# Substitutions in an antibody Fv against a DUF4160 domain-containing protein

The target is a DUF4160 domain-containing protein from Betaproteobacteria.

Target sequence: MGTLFRFGVWRIMIYTLDHPPAHVHVVGPNGRAKIALNCQNGRPLPIAAFGMDAVLLTKLVDAVAERQDSLCEAWRQLHGST

Starting Fv, numbered sequentially along each chain: VH: QVQLQQSGADLVRPGASVKLSCTASGFTYTSGAIHWVKQRPEQGLEWIGRIQLKTGETKYAPKFQDKATLTADTSSNTAYLQLSSLTSEDTAVYYCGRGPEFRSWGQGTTLTVSS VL: DIVMTQSQKLMSTSVGDRVSITCKASQITSGILAWYQQKPGQSPKPLIYLVSIRVTGVPDRFTGSGSGTDFTLTINNVQSDDLADYFCLQDYGDRNTFGAGTKLELK

All structures and binding effects described here come from computation, not measurement.

1. Grafting VH P100K, E101Q and R103T onto the starting design leaves its predicted grip on the target about the same. In CDR-H3, VH K100 adds a backbone hydrogen bond with target E66 but brings positive charge near target R67. VH Q101 loses the hydrogen bond to target S70, while VH T103 trades bonds to target S70 and E73 for one to D69. Gains and losses may cancel, and the starting design remains the baseline.

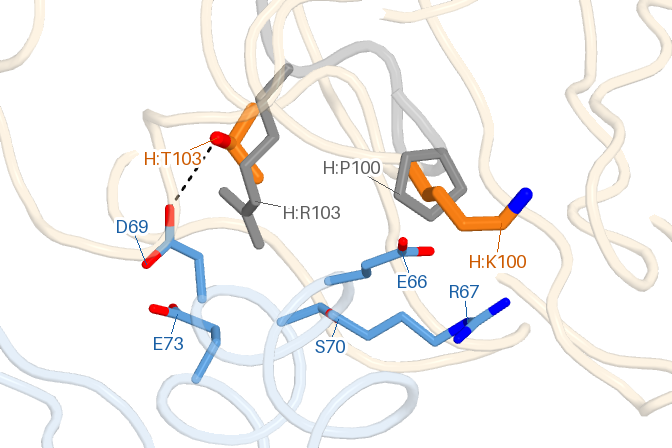
VH P100K and R103T near target E66, R67, D69, S70 and E73, with old side chains gray, new ones orange and target residues blue. Here and below, any dashes link polar atoms that lie close in one sampled model; the discussion ignores those that don't recur across predictions.

2. Predicted affinity after VH Q52R stands above that of the baseline. The CDR-H2 glutamine makes a hydrogen bond to E66 on the target's helix, whereas arginine forms a salt bridge with it. VH Y29 also comes to rest against target R43. Pairing a positive charge with an acidic side chain is the likely benefit, and this candidate becomes the baseline.

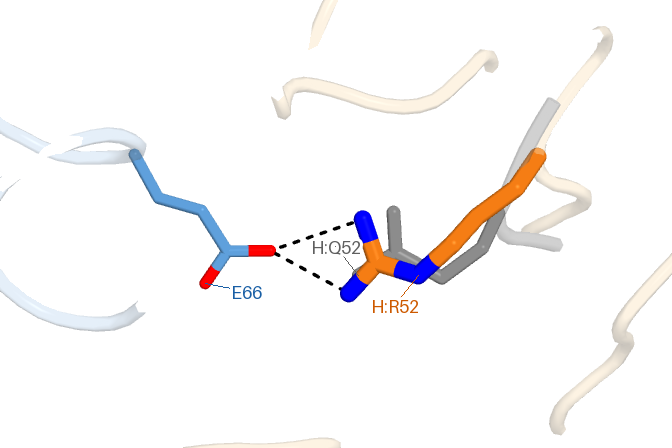
VH Q52R beside target E66.

3. Following VH R103V with VL I32D and T56M, the Fv is predicted to bind more weakly. VL D32 gains a salt bridge to target R67 but gives up the isoleucine's nonpolar contact with target F5. VH V103 loses the arginine's hold on target D69, S70 and E73, and VL M56 loses the threonine's hydrogen bonds to E73. The new charge pair apparently cannot repay these losses, so the baseline stays.

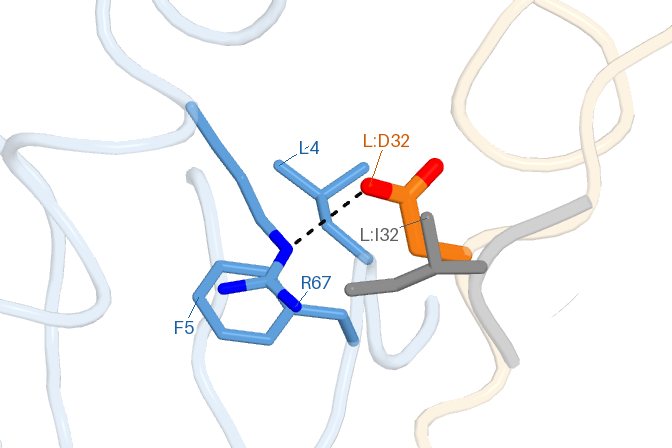
VL I32D with target L4, F5 and R67.

4. For VH S31N, P100R and R103Y together, the modelled consequence is a large loss of binding. VH N31 reaches target R43, and VH R100 forms a salt bridge with target E66, though it also crowds the like-charged R67. VH Y103 still touches target D69 but lacks the bonds to S70 and E73. Repulsion and lost polar contacts may both contribute, although candidate 1 tolerates similar changes. The candidate is dropped.

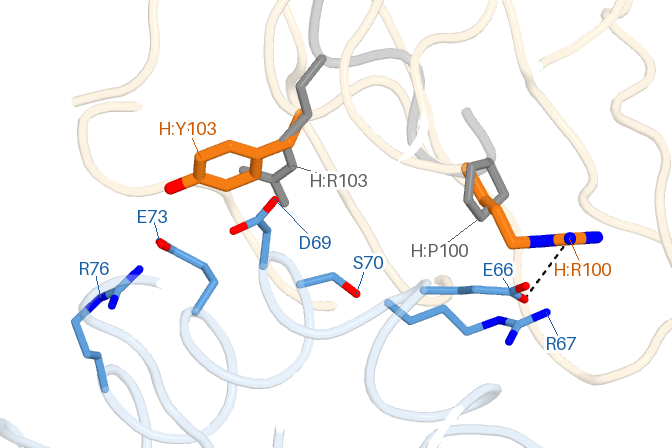
VH R103Y and P100R among target E66, R67, D69, S70, E73 and R76.

5. With VL L50I, I53T and D91E, the predicted change in binding is a decrease. In CDR-L2, VL I50 keeps target L4 and S70 but loses F5, and VL T53 meets target E73 and A74 with a smaller, more polar side chain. VL E91 preserves the salt bridge to target R67. Poorer nonpolar packing is a plausible cause, and the baseline is unchanged.

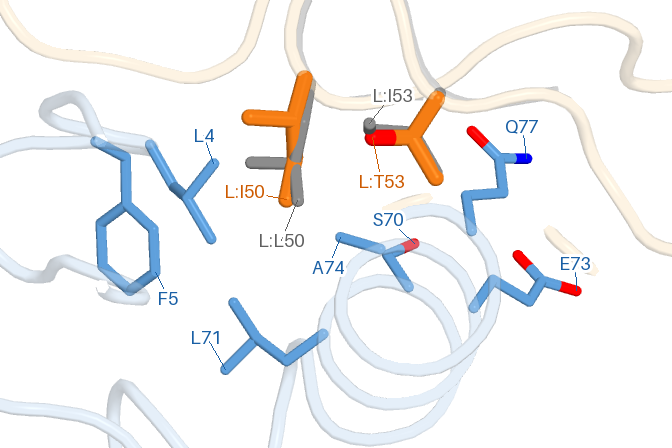
VL I53T and L50I with target L4, F5, S70, E73 and A74.

6. The combination of VH T28F with VL S30R and D91N is predicted to be detrimental. VH F28 loses the threonine's contact with target N41. VL R30 makes a backbone hydrogen bond with target R6, but sets one arginine against another. In CDR-L3, VL N91 replaces the salt bridge to target R67 with hydrogen bonds. Both VL substitutions probably make a poorer charge match for these target arginines, and the candidate is set aside.

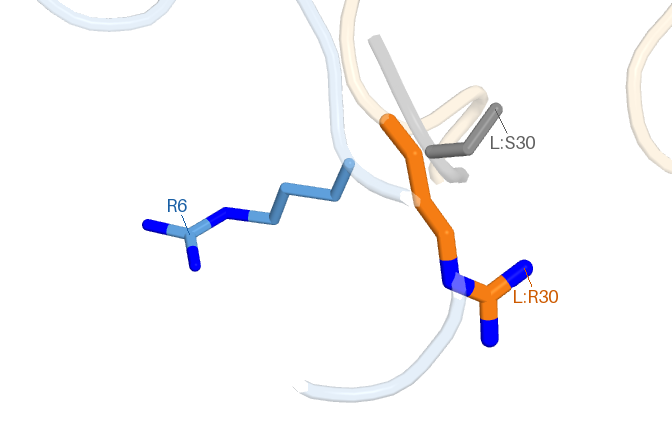
VL S30R beside target R6.

7. Adding VH T28L, Y29N and R103K along with VL Y49E greatly loosens the predicted grip. The two CDR-H1 positions let go of target N41 and R43. VH K103 keeps its charge, yet retains only the contact with target D69, without the bonds to S70 and E73. In the framework, VL E49 hydrogen-bonds to target S70 but lacks the tyrosine's contact with R67. With losses so scattered, no single substitution can be blamed, and none is kept.

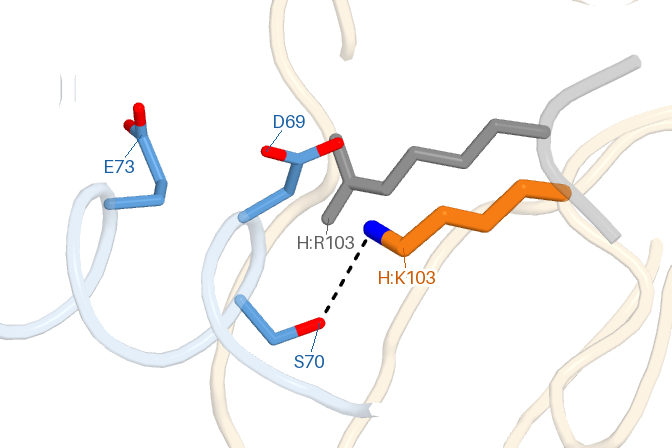
VH R103K with target D69, S70 and E73.

8. Computed affinity after VH E101D falls far below that of the baseline. Glutamate lies against target R67 and hydrogen-bonds to both the side chain and backbone of S70. Aspartate, one carbon shorter, keeps only the side-chain bond, and VL Y49 also loses target R67. Reach seems to matter in this setting, despite a new salt bridge from VH R98 to target D69. The baseline retains glutamate.

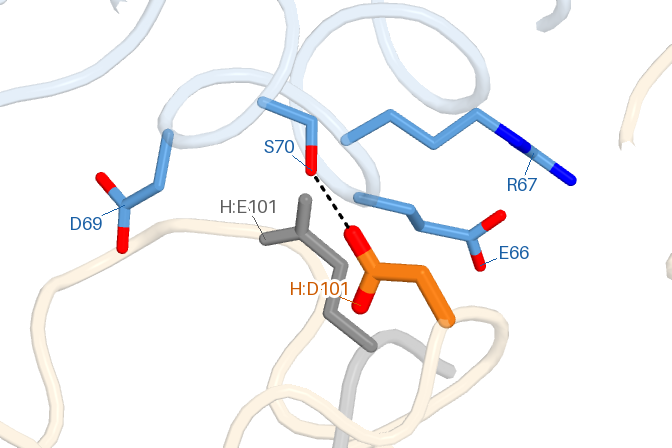
VH E101D with target E66, R67, D69 and S70.

9. With VH Y29N, S31A and R103E plus VL G31E, the Fv is expected to bind far more weakly. The complex cannot be modelled reliably, so the new contacts are unknown. In the baseline, VH Y29 touches target R43 and VH R103 sits by the acidic target residues D69 and E73. Reversing that charge could cause repulsion, but this is only an inference. The baseline stands.

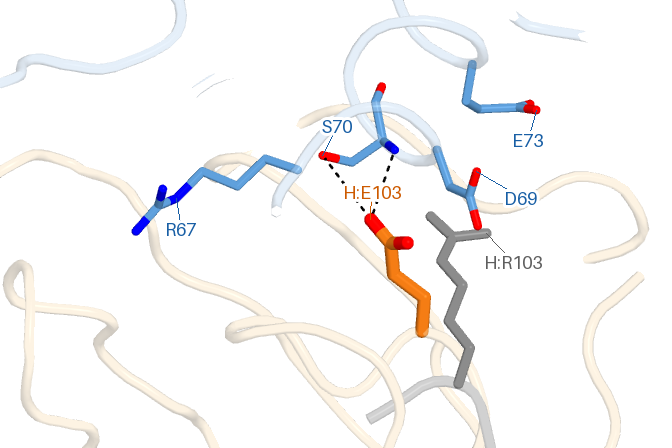
VH R103E with target R67, D69, S70 and E73.

10. VH P100L with VL Y49M and R54S brings a large predicted loss in complex formation. VL S54 gains a backbone hydrogen bond to target Q77. However, VH L100 and VL M49 both lose the contact their predecessors make with target R67, as does the unchanged VH E101. Removing the rings that help surround this arginine may be the cost, and the candidate is discarded.

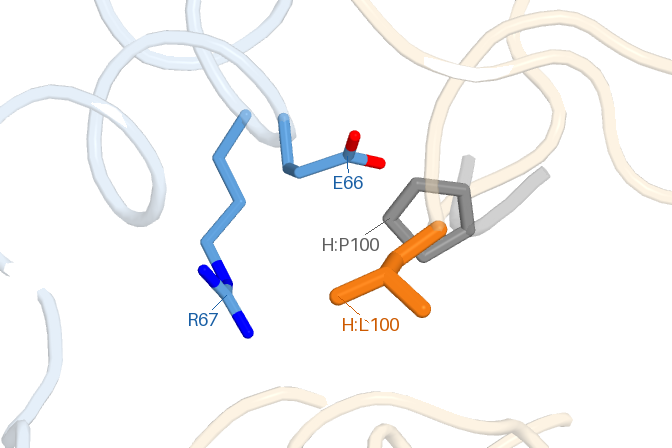
VH P100L beside target E66 and R67.

11. For VH T28L, Y29L and P100I, computed binding shows a steep decrease. VH I100 stays against target E66 and R67 and adds a backbone hydrogen bond to E66. Neither leucine holds the target loop at N41 and R43, and VH R103 loses its bond to target S70. These losses may contribute, though the contacts do not clearly explain so large a drop. The baseline is retained.

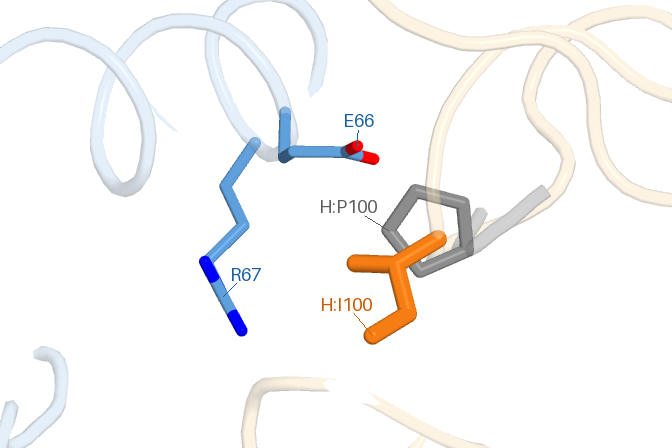
VH P100I beside target E66 and R67.

12. Taken together, VH A33S, VH E101D and VL I32L are beneficial for predicted binding. VH S33 brushes target E66, which the alanine does not reliably reach, and VL L32 touches target R67 as well as F5. VH D101 only grazes the helix, while VH R98 forms a salt bridge with target D69. Since VH E101D alone does badly in candidate 8, its companions presumably compensate or change its setting, though their shares cannot be separated. All three enter the new baseline.

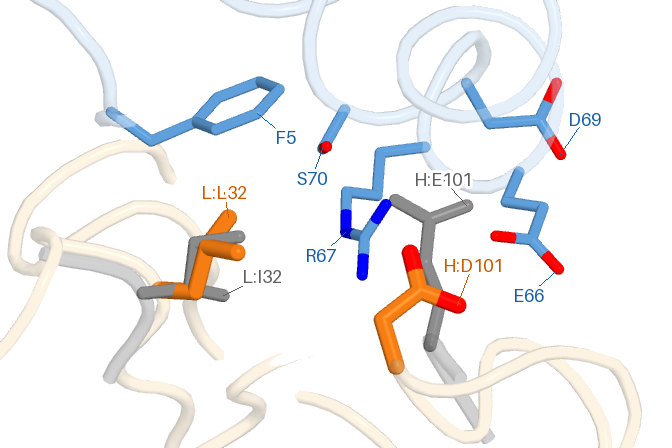
VH E101D and VL I32L with target F5, E66, R67, D69 and S70.

13. Introducing VL D91N into this baseline sharply loosens its modelled grip. Asparagine is about the size of aspartate and still hydrogen-bonds to target R67, but being neutral it cannot keep the salt bridge. No other contact changes, which suggests that the charge pair matters in this design. The baseline keeps aspartate.

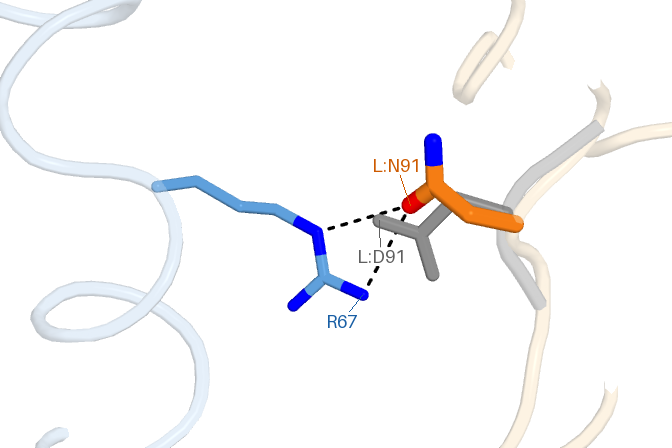
VL D91N beside target R67.

14. Expected affinity after VH R52Q with VL S30E and I53T lies far below the baseline's. VL E30 adds a salt bridge to target R6, but VH Q52 gives up the one to target E66, and VL T53 loses the isoleucine's contact with target M1. Undoing the gain of candidate 2 probably accounts for part of the drop. The candidate is not kept.

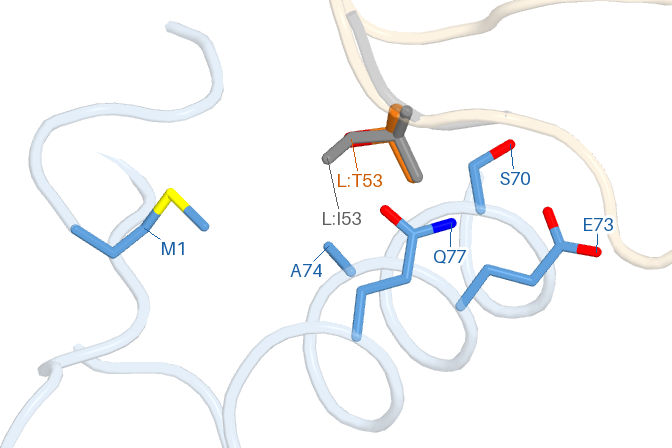
VL I53T with target M1, S70, E73, A74 and Q77.

15. Following VH P100S with VL S30D, G31K and D91N, the Fv is predicted to bind more strongly. VH S100 hydrogen-bonds to the backbone of target E66 and, unlike proline, has a backbone NH to offer. In CDR-L1, VL D30 forms a salt bridge with target R6 and touches F5, while VL K31 bonds to the backbone of target M1 and L4, where glycine makes little contact. VL N91 again loses the salt bridge to target R67. The new bonds plausibly outweigh that loss, and all four substitutions are carried forward.

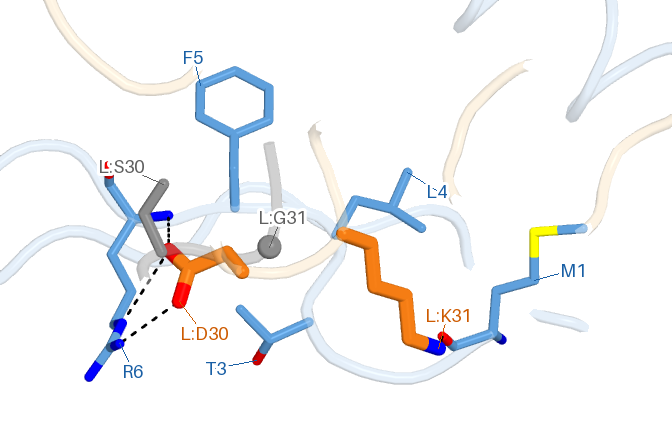
VL S30D and G31K along target M1, T3, L4, F5 and R6.

Candidate 15 is the best design overall, with a confidently modelled interface and far better predicted binding than the start. It carries VH A33S, Q52R, P100S and E101D, and VL S30D, G31K, I32L and D91N.

Final Fv: VH: QVQLQQSGADLVRPGASVKLSCTASGFTYTSGSIHWVKQRPEQGLEWIGRIRLKTGETKYAPKFQDKATLTADTSSNTAYLQLSSLTSEDTAVYYCGRGSDFRSWGQGTTLTVSS VL: DIVMTQSQKLMSTSVGDRVSITCKASQITDKLLAWYQQKPGQSPKPLIYLVSIRVTGVPDRFTGSGSGTDFTLTINNVQSDDLADYFCLQNYGDRNTFGAGTKLELK

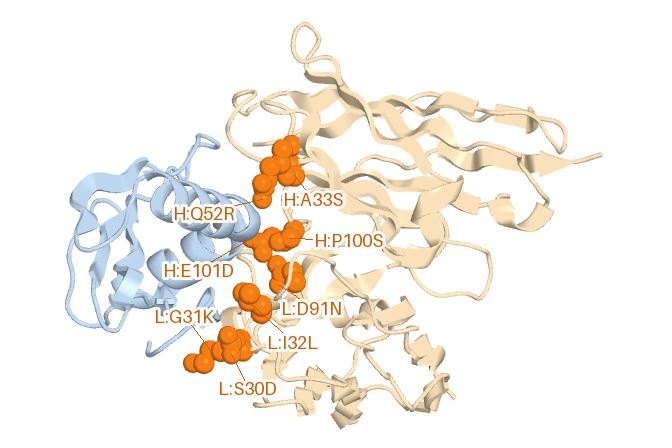
The final complex, with the target pale blue, the binder pale orange and side chains that differ from the start as orange spheres.

The predictions favor a binder that meets the target's helix with polar and charged groups. Target E66 takes hydrogen bonds from VH S33, H35 and S100, while target D69 and E73 pair with VH R98 and R103, and VL T56 also bonds to E73. Arginine at VH 52 is the one substitution favored in isolation, although it ends up against target D62 instead of E66. Arginine at VH 103 looks the safest choice, since only one candidate replacing it holds level.

Along the target's N-terminal strand, the predictions favor an acid at VL 30 for R6, lysine at VL 31 for backbone bonds, and a nonpolar side chain at VL 32 for F5 and R67. They also favor keeping VL Y49, L50 and I53 against the helix, and CDR-H1 near the target loop from N41 to R43.

Candidates fare worse when they shed these ring and nonpolar contacts, replace VH T28 or Y29, or put arginine beside target R6 or R67. VH E101D and VL D91N are best avoided on their own: each is predicted to be very costly alone and appears in an improved design only alongside other substitutions.